# Side-chain swaps in a minibinder against a Fic family protein

The target was a Fic family protein from Pseudomonadota, possibly a single domain: MHFEAPPSERLAVEMSRLLEWLEHTSPEGAHPLAAVTRAGIAHLWFESIHPFEDGNGRIGRAIAESALARAISTPTFSALSKSLLKHRRDYYAMLEAASSTLVIDDWLSWFADRALEAQYSADELVRFLIEKTRLMD

The starting binder had 71 residues: SFLKLLESTVQFLKGLAKFLDEDEWSQLEKLFKSYFIKRIGDEELVEKYMEKARRYYDDVKEREEREERRR

The predicted pose of the binder on its target:
């Protein structure tokens, strides 16, 4: 297992660089980024590092959701993960394309659409639950 | 400094707590703990900081369990 166990020093160094970047670009940092842009870049970067044998997809999606939640406080919904996986084929293609071409504009645009879709799905669920409660009185 | 980065790592991990299960948390915890022990050279100090993140995680999961029972 020449790339997995234990995590290489290279992988840990790359993760520390991602972490420093996240600190730098946070709302409190020196160069804050828009939350969706920051989340999309962080996700792509983590998946490019790919530090573990298993779980990279779920951890990478958690990183993106955490970055968004810091801006909009949505602690109870994993709507972004659902939106990304609803488009699983395109999701993997967009990640692959971004990694191979080193041009991330298409990824960020696509990711932003998925974040918007996730917001609509959460809003629809809230409206549905309100309507259901009223009808069941 | 590496101590500042360790502090930032604790906050980063705490921000992930509600999104990760135990296996996912443990993978990140192990990776960062190993890294900082090597870079700082003080295992006891690194363990002290990382325990803050672990206690926060456990707290979050207990709260989530209580909320599920109330439903």
């Amino acid at each position: 297992m020449h790339f997995e166990a234990p995590p290489s020093e290279r992988l840990a160094v790359e993760m520390s660089r991602l972490l420093e970047w996240l600190e730098h670009t946070s709302p409190e940092g020196a160069h804050p980024l828009a939350a969706v842009t920051r989340a999309g870049i962080a996700h792509l970067w983590f998946e490019s590092i790919h530090p573990f044998e298993d779980g990279n997809g779920r951890i990478g999606r958690a990183i993106a959701e955490s970055a968004l939640a810091r801006a909009i406080s949505t602690p109870t919904f994993s709507a972004l993960s659902k939106s990304l996986l609803k488009h699983r084929r395109d999701y993997y293609a967009m990640l692959e394309a971004a990694s191979s071409t080193l041009v991330i504009d298409d990824w960020l645009s696509w990711f932003a659409d998925r974040a918007l879709e996730a917001q609509y799905s959460a809003d629809e669920l809230v409206r549905f639950l309100i309507e259901k409660t009223r009808l069941m009185d | 400094s590496f101590l500042k980065l360790l502090e930032s790592t604790v906050q980063f991990l705490k921000g992930l707590a509600k999104f990760l299960d135990e296996d996912e948390w443990s993978q990140l915890e192990k990776l960062f703990k190993s890294y900082f022990i090597k870079r700082i050279g003080d295992e006891e100090l690194v363990e002290k900081y990382m325990e803050k993140a672990r206690r926060y995680y456990d707290d979050v999961k207990e709260r989530e369990e209580r909320e599920e029972r109330r439903r």

The site was a mostly helical, hydrophobic patch formed by target Met15, Leu19, Leu22, Phe52, Ile59, Ala62 and Ile63, with polar residues around it. The binder covered it with its first two helices. All structures and binding effects below came from computation, not experiment.

Each mutant was made from the best binder so far, called the parent sequence, and its swaps were kept only where stated.

## 1. Phenylalanine 19 to isoleucine and lysine 38 to asparagine

This mutant's affinity was estimated to be lower than the parent's. In helix 1, binder Phe19 had rested against target Ala62, Glu65 and Ser66. Ile19 kept only Ala62 of these, adding a backbone hydrogen bond to target Arg58. In helix 2, binder Asn38 lost the lysine's salt bridge to target Glu9. Either swap could have been responsible.

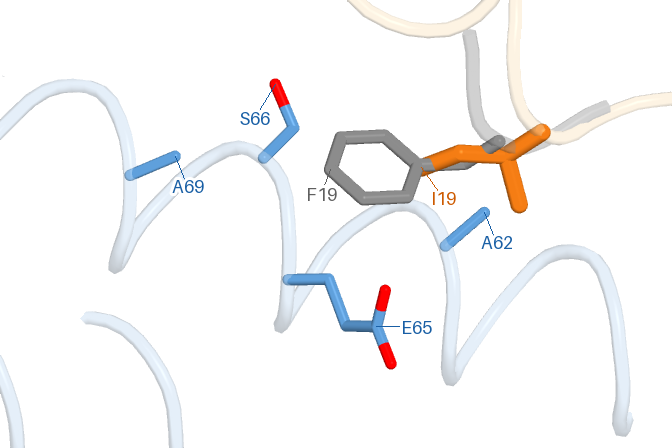
Phenylalanine 19 to isoleucine, with the old side chain gray, the new one orange, and target Ala62, Glu65, Ser66 and Ala69 blue. Throughout, dashed lines are the polar contacts of just the one model drawn; only those that persist from model to model count as bonds in the text.

## 2. Leucine 16 to tyrosine

With tyrosine at position 16, the binder's hold was predicted to loosen sharply. Binder Leu16, in helix 1, had nestled against target Ala62 and Ile63, and the mutant could not be placed reliably. A larger ring with a polar tip probably fitted this nonpolar spot poorly.

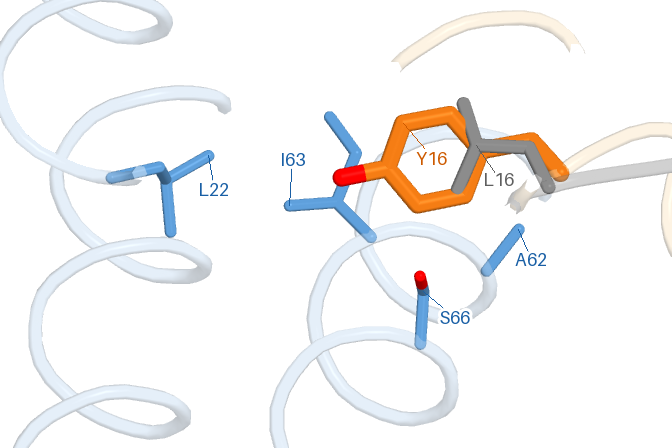
Leucine 16 to tyrosine, beside target Leu22, Ala62, Ile63 and Ser66.

## 3. Leucine 31 to phenylalanine

This swap made the computed binding stronger and entered the parent sequence. In helix 2, binder Leu31 had touched target Met15 and Phe52. Phe31 kept both and also reached target Leu11, Ala12 and Pro51. The broader ring apparently filled a hydrophobic pocket more fully, outweighing a lost contact between binder Tyr35 and target Val13.

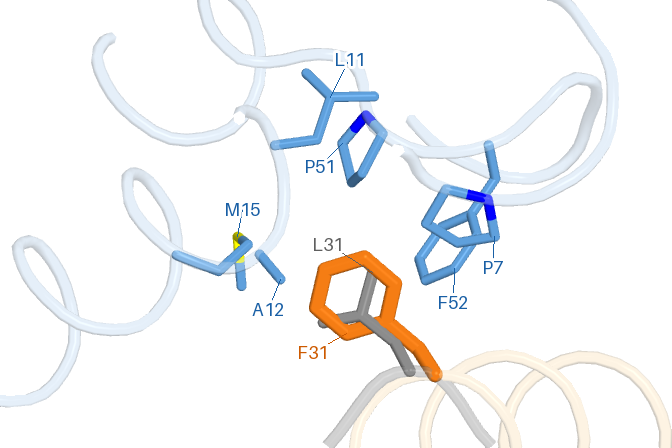
Leucine 31 to phenylalanine, among target Leu11, Ala12, Met15, Pro51 and Phe52.

## 4. Phenylalanine 32 to valine

Valine here led to a large predicted loss of affinity. Binder Phe32, in helix 2, had lain across target Met15 and Leu19, and no convincing bound arrangement emerged without it. Valine was probably too short to cover them, and its branching also suits helices poorly.

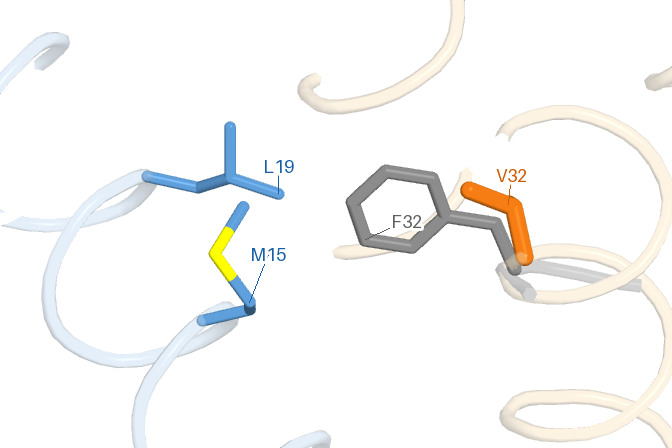
Phenylalanine 32 to valine, overlaid on the parent's pose near target Met15 and Leu19.

## 5. Leucine 5 to threonine

This swap seemed to leave modelled affinity intact. Binder Leu5, early in helix 1, had leaned on target Glu20, whereas Thr5 only grazed target Ser16 and Glu20. That peripheral packing apparently contributed little.

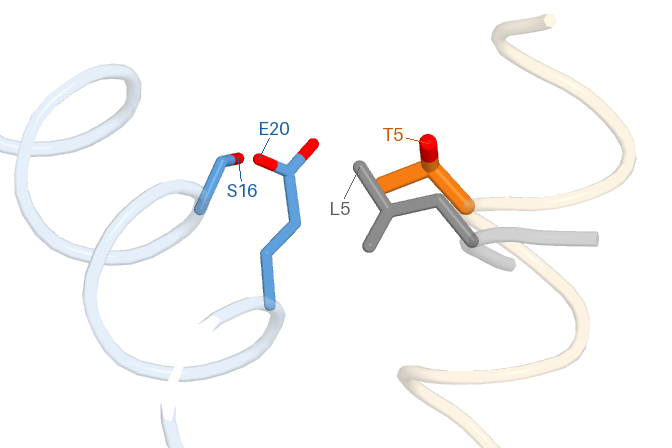
Leucine 5 to threonine, near target Ser16 and Glu20.

## 6. Glutamine 27 to glycine

With glycine at position 27, predicted binding worsened greatly. Binder Gln27, in helix 2, had pressed against target Phe52 and hydrogen-bonded to the backbone of target Asp54. Gly27 merely brushed target Phe3 and Phe52, and binder Ser8 lost its hydrogen bond to target Glu23. Besides removing an anchor to the target loop, glycine may have destabilized the helix.

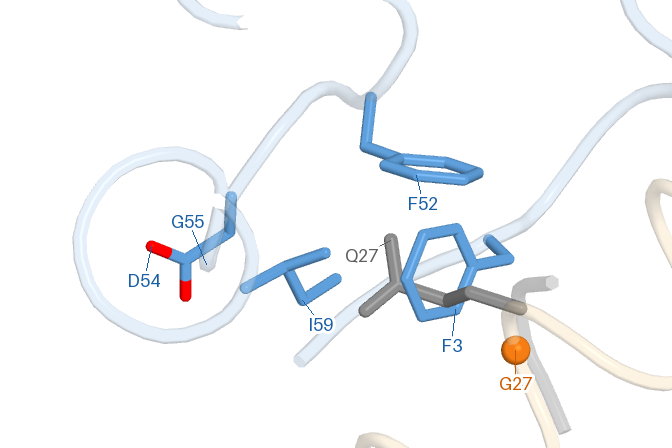
Glutamine 27 to glycine, with target Phe3, Phe52, Asp54, Gly55 and Ile59.

## 7. Phenylalanine 31 to tyrosine

The tyrosine mutant's affinity was estimated to be far below the parent's. Binder Phe31 had sat among target Leu11, Ala12, Met15, Pro51 and Phe52, and adding a hydroxyl left the binding mode uncertain. The pocket likely lacked either room or a hydrogen-bond partner for it.

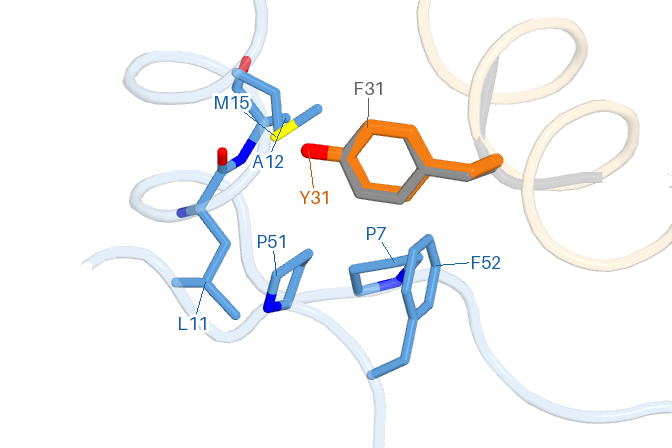
Phenylalanine 31 to tyrosine, among target Leu11, Ala12, Met15, Pro51 and Phe52.

## 8. Phenylalanine 31 to arginine

With arginine in that position, the binder's grip was expected to slacken severely. The ring's snug packing gave way to a complex that could not be modelled with confidence. Burying a charge among nonpolar side chains is costly, which plausibly explained the drop.

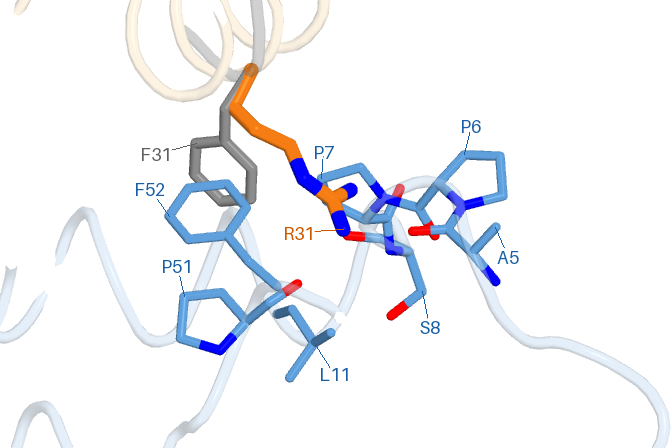
Phenylalanine 31 to arginine, overlaid on the parent's pose near target Pro6, Pro7, Leu11, Pro51 and Phe52.

## 9. Glycine 15 to aspartate and glutamate 68 to glycine

Together these swaps made predicted binding stronger, and both were carried forward. In helix 1, binder Asp15 retained glycine's backbone hydrogen bond to target Ser66 and added a salt bridge to target Arg70, although binder Lys38 lost its bridge to target Glu9. Binder position 68, in helix 3, had no lasting target contact before or after. The new charge pair was a plausible cause, but this mutant alone could not separate the swaps.

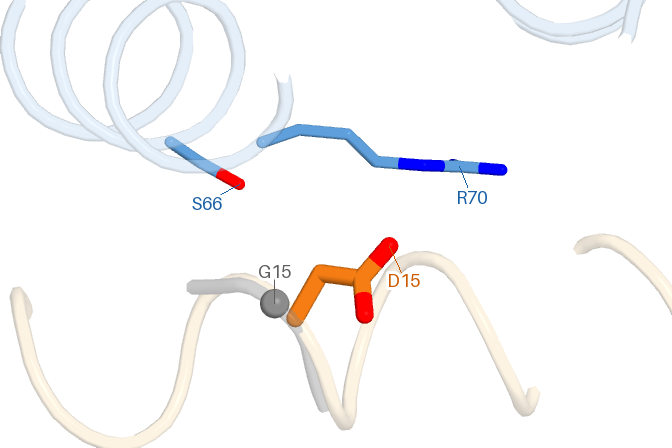
Glycine 15 to aspartate, with target Ser66 and Arg70.

## 10. Phenylalanine 32 to lysine

Lysine brought a steep loss of computed affinity. Binder Phe32 had covered target Met15 and Leu19, whereas the mutant found no dependable placement. Lysine had length, but its charged tip presumably made it a poor partner for that greasy surface.

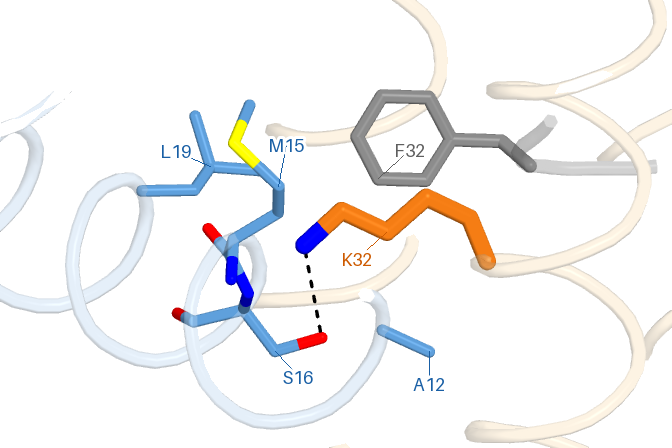
Phenylalanine 32 to lysine, near target Ala12, Met15, Ser16 and Leu19.

## 11. Phenylalanine 32 to asparagine

Asparagine seemed to diminish predicted affinity drastically. Once more, removing the ring from target Met15 and Leu19 left the docking unresolved. Small nonpolar, charged and neutral polar replacements had all fared badly, suggesting a need for both bulk and hydrophobicity.

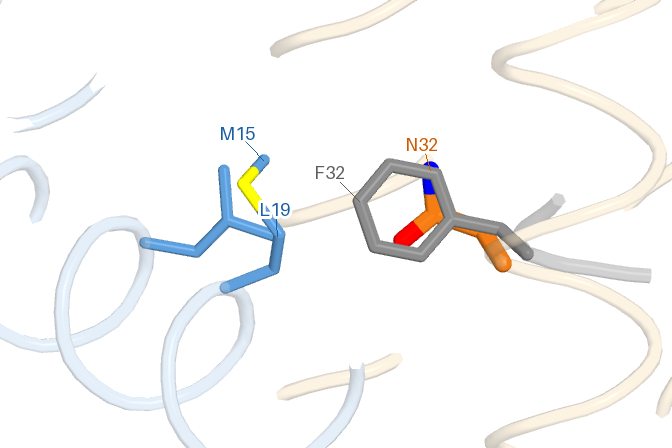
Phenylalanine 32 to asparagine, beside target Met15 and Leu19.

## 12. Aspartate 15 to asparagine

With this swap, modelled binding worsened. Binder Asn15 kept the backbone hydrogen bond to target Ser66 but lost the salt bridge to target Arg70. Elsewhere, binder Phe31 lost touch with target Pro7, and binder Arg39 lost a bridge to target Glu9. Since asparagine resembles aspartate in shape, the result pointed to a role for the negative charge.

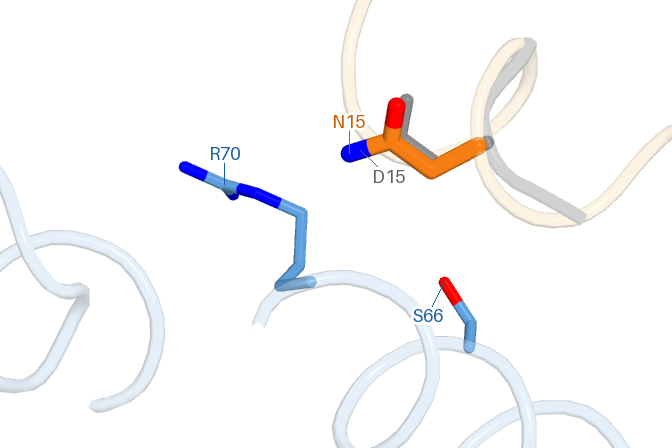
Aspartate 15 to asparagine, with target Ser66 and Arg70.

## 13. Phenylalanine 12 to isoleucine and leucine 20 to phenylalanine

This mutant's affinity was estimated to be much lower than the parent's. Binder Phe12, in helix 1, had contacted target Leu19, Leu22 and Ile63, while binder Leu20, in the following loop, had met target Ile59 and Ala62. No trustworthy complex was obtained, so a gap at position 12 and crowding at position 20 both remained possible causes.

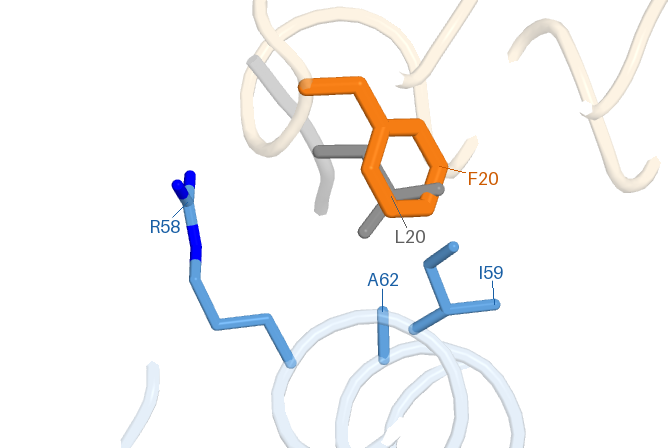
Leucine 20 to phenylalanine, near target Arg58, Ile59 and Ala62.

## 14. Lysine 30 to asparagine

With asparagine at position 30, the binder's hold was predicted to stay about the same. Binder Lys30, in helix 2, had touched target Glu4, whereas Asn30 had no consistent partner. Binder Gln27 gained contact with target Ile59, so the loss was probably minor or offset.

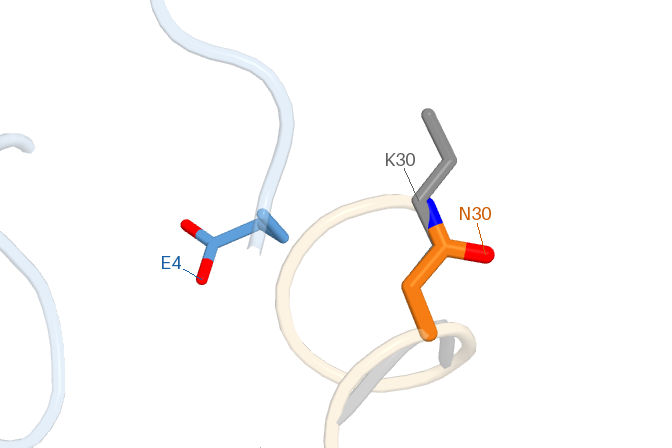
Lysine 30 to asparagine, beside target Glu4.

## 15. Tyrosine 35 to methionine

Methionine made the computed binding stronger and joined the parent sequence. Both side chains at this helix 2 position rested on target Ala12, and binder Phe31 lost its own contact with that alanine. The contacts did not explain the gain.

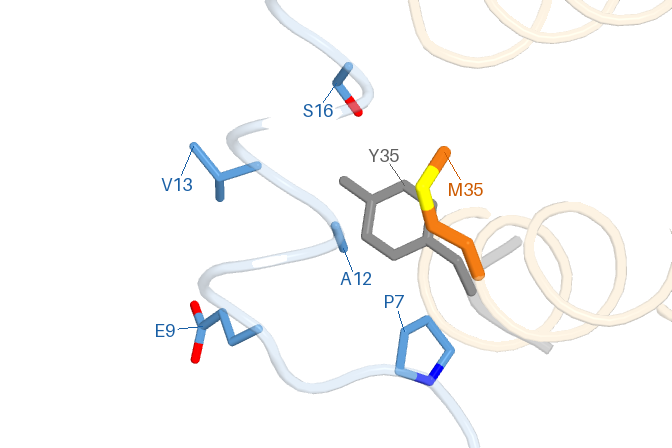
Tyrosine 35 to methionine, with target Pro7, Glu9, Ala12, Val13 and Ser16.

## 16. Leucine 5 to serine and methionine 35 to tyrosine

This pair gave a predicted affinity roughly level with the parent's. Binder Ser5 gave up leucine's contacts with target Ser16 and Glu20. Binder Tyr35 still touched target Ala12, and binder Phe31 regained target Ala12 and Pro51. Restoring tyrosine without a clear penalty suggested that methionine's advantage was modest or depended on context.

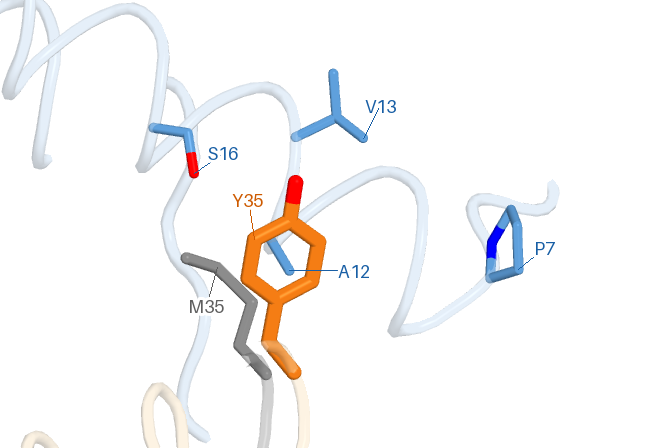
Methionine 35 to tyrosine, with target Pro7, Ala12, Val13 and Ser16.

## 17. Phenylalanine 19 to histidine and phenylalanine 31 to valine

These swaps appeared to cut modelled affinity heavily. Binder His19 kept target Ala62 but lost Glu65 and Ser66, and binder Val31 kept target Met15 and Phe52 but lost Pro7 and Leu11. Binder Asp15 also parted from target Arg70, and binder Leu20 from target Ala62. New contacts from binder Leu5 and Met35 around target Leu19 evidently did not compensate. Thinner packing was a likely cause, though neither swap was tested alone.

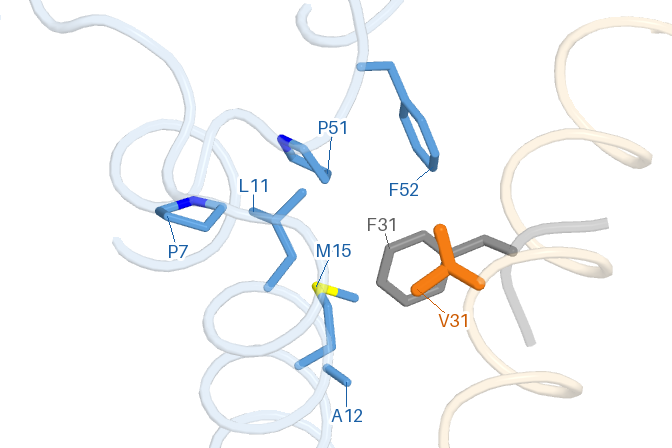
Phenylalanine 31 to valine, among target Pro7, Leu11, Met15 and Phe52.

## 18. Tryptophan 25 to phenylalanine

With this swap, predicted binding held steady. Neither ring at this helix 2 position stayed in touch with the target, which probably explained the tolerance. Elsewhere, binder Asp15 regained its backbone hydrogen bond to target Ser66, binder Phe19 reached target Ala69, and target Ile59 traded binder Leu20 for Gln27.

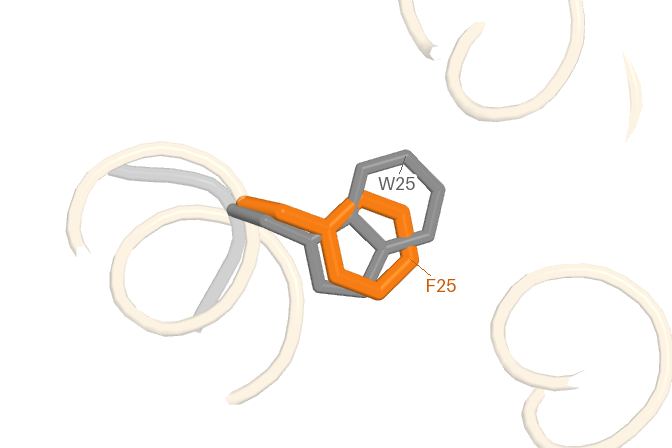
Tryptophan 25 to phenylalanine, with no target residue close enough to draw.

## The resulting design

The best design came from mutant 15 and was predicted to bind far better than the start. It carried glycine 15 to aspartate, leucine 31 to phenylalanine, tyrosine 35 to methionine and glutamate 68 to glycine.

Its sequence was: SFLKLLESTVQFLKDLAKFLDEDEWSQLEKFFKSMFIKRIGDEELVEKYMEKARRYYDDVKEREEREGRRR

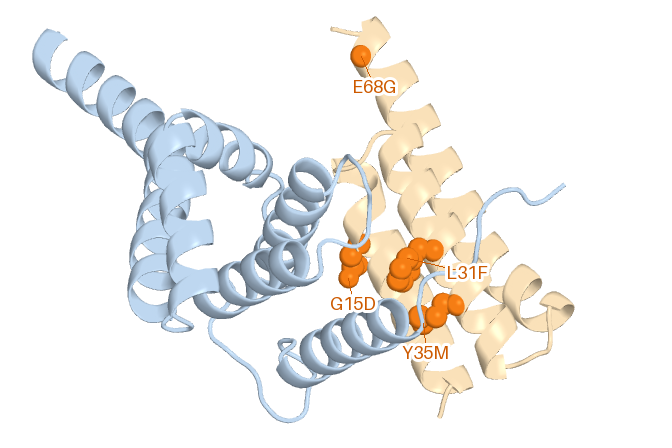
The final complex, with the target pale blue, the binder pale orange, and side chains that differ from the start as orange spheres.

## What this target wants

The predictions favored a closely fitted hydrophobic core: binder Phe31 in the pocket around target Leu11, Met15 and Phe52, binder Phe32 over target Met15 and Leu19, and binder Leu16 against target Ala62 and Ile63. Binder Phe12, Phe19 and Leu20 also looked worth keeping, though they were changed only in double mutants.

Around that core, they favored binder Gln27 bonding to the backbone of target Asp54, and a negative charge at binder position 15 facing target Arg70. The preference for binder Met35 was less certain, and binder positions 5, 25 and 30 tolerated the swaps tried.

The binder changes to avoid, according to the predictions, were a hydroxyl or positive charge at position 31, a small or polar side chain at 32, tyrosine at 16 and glycine at 27.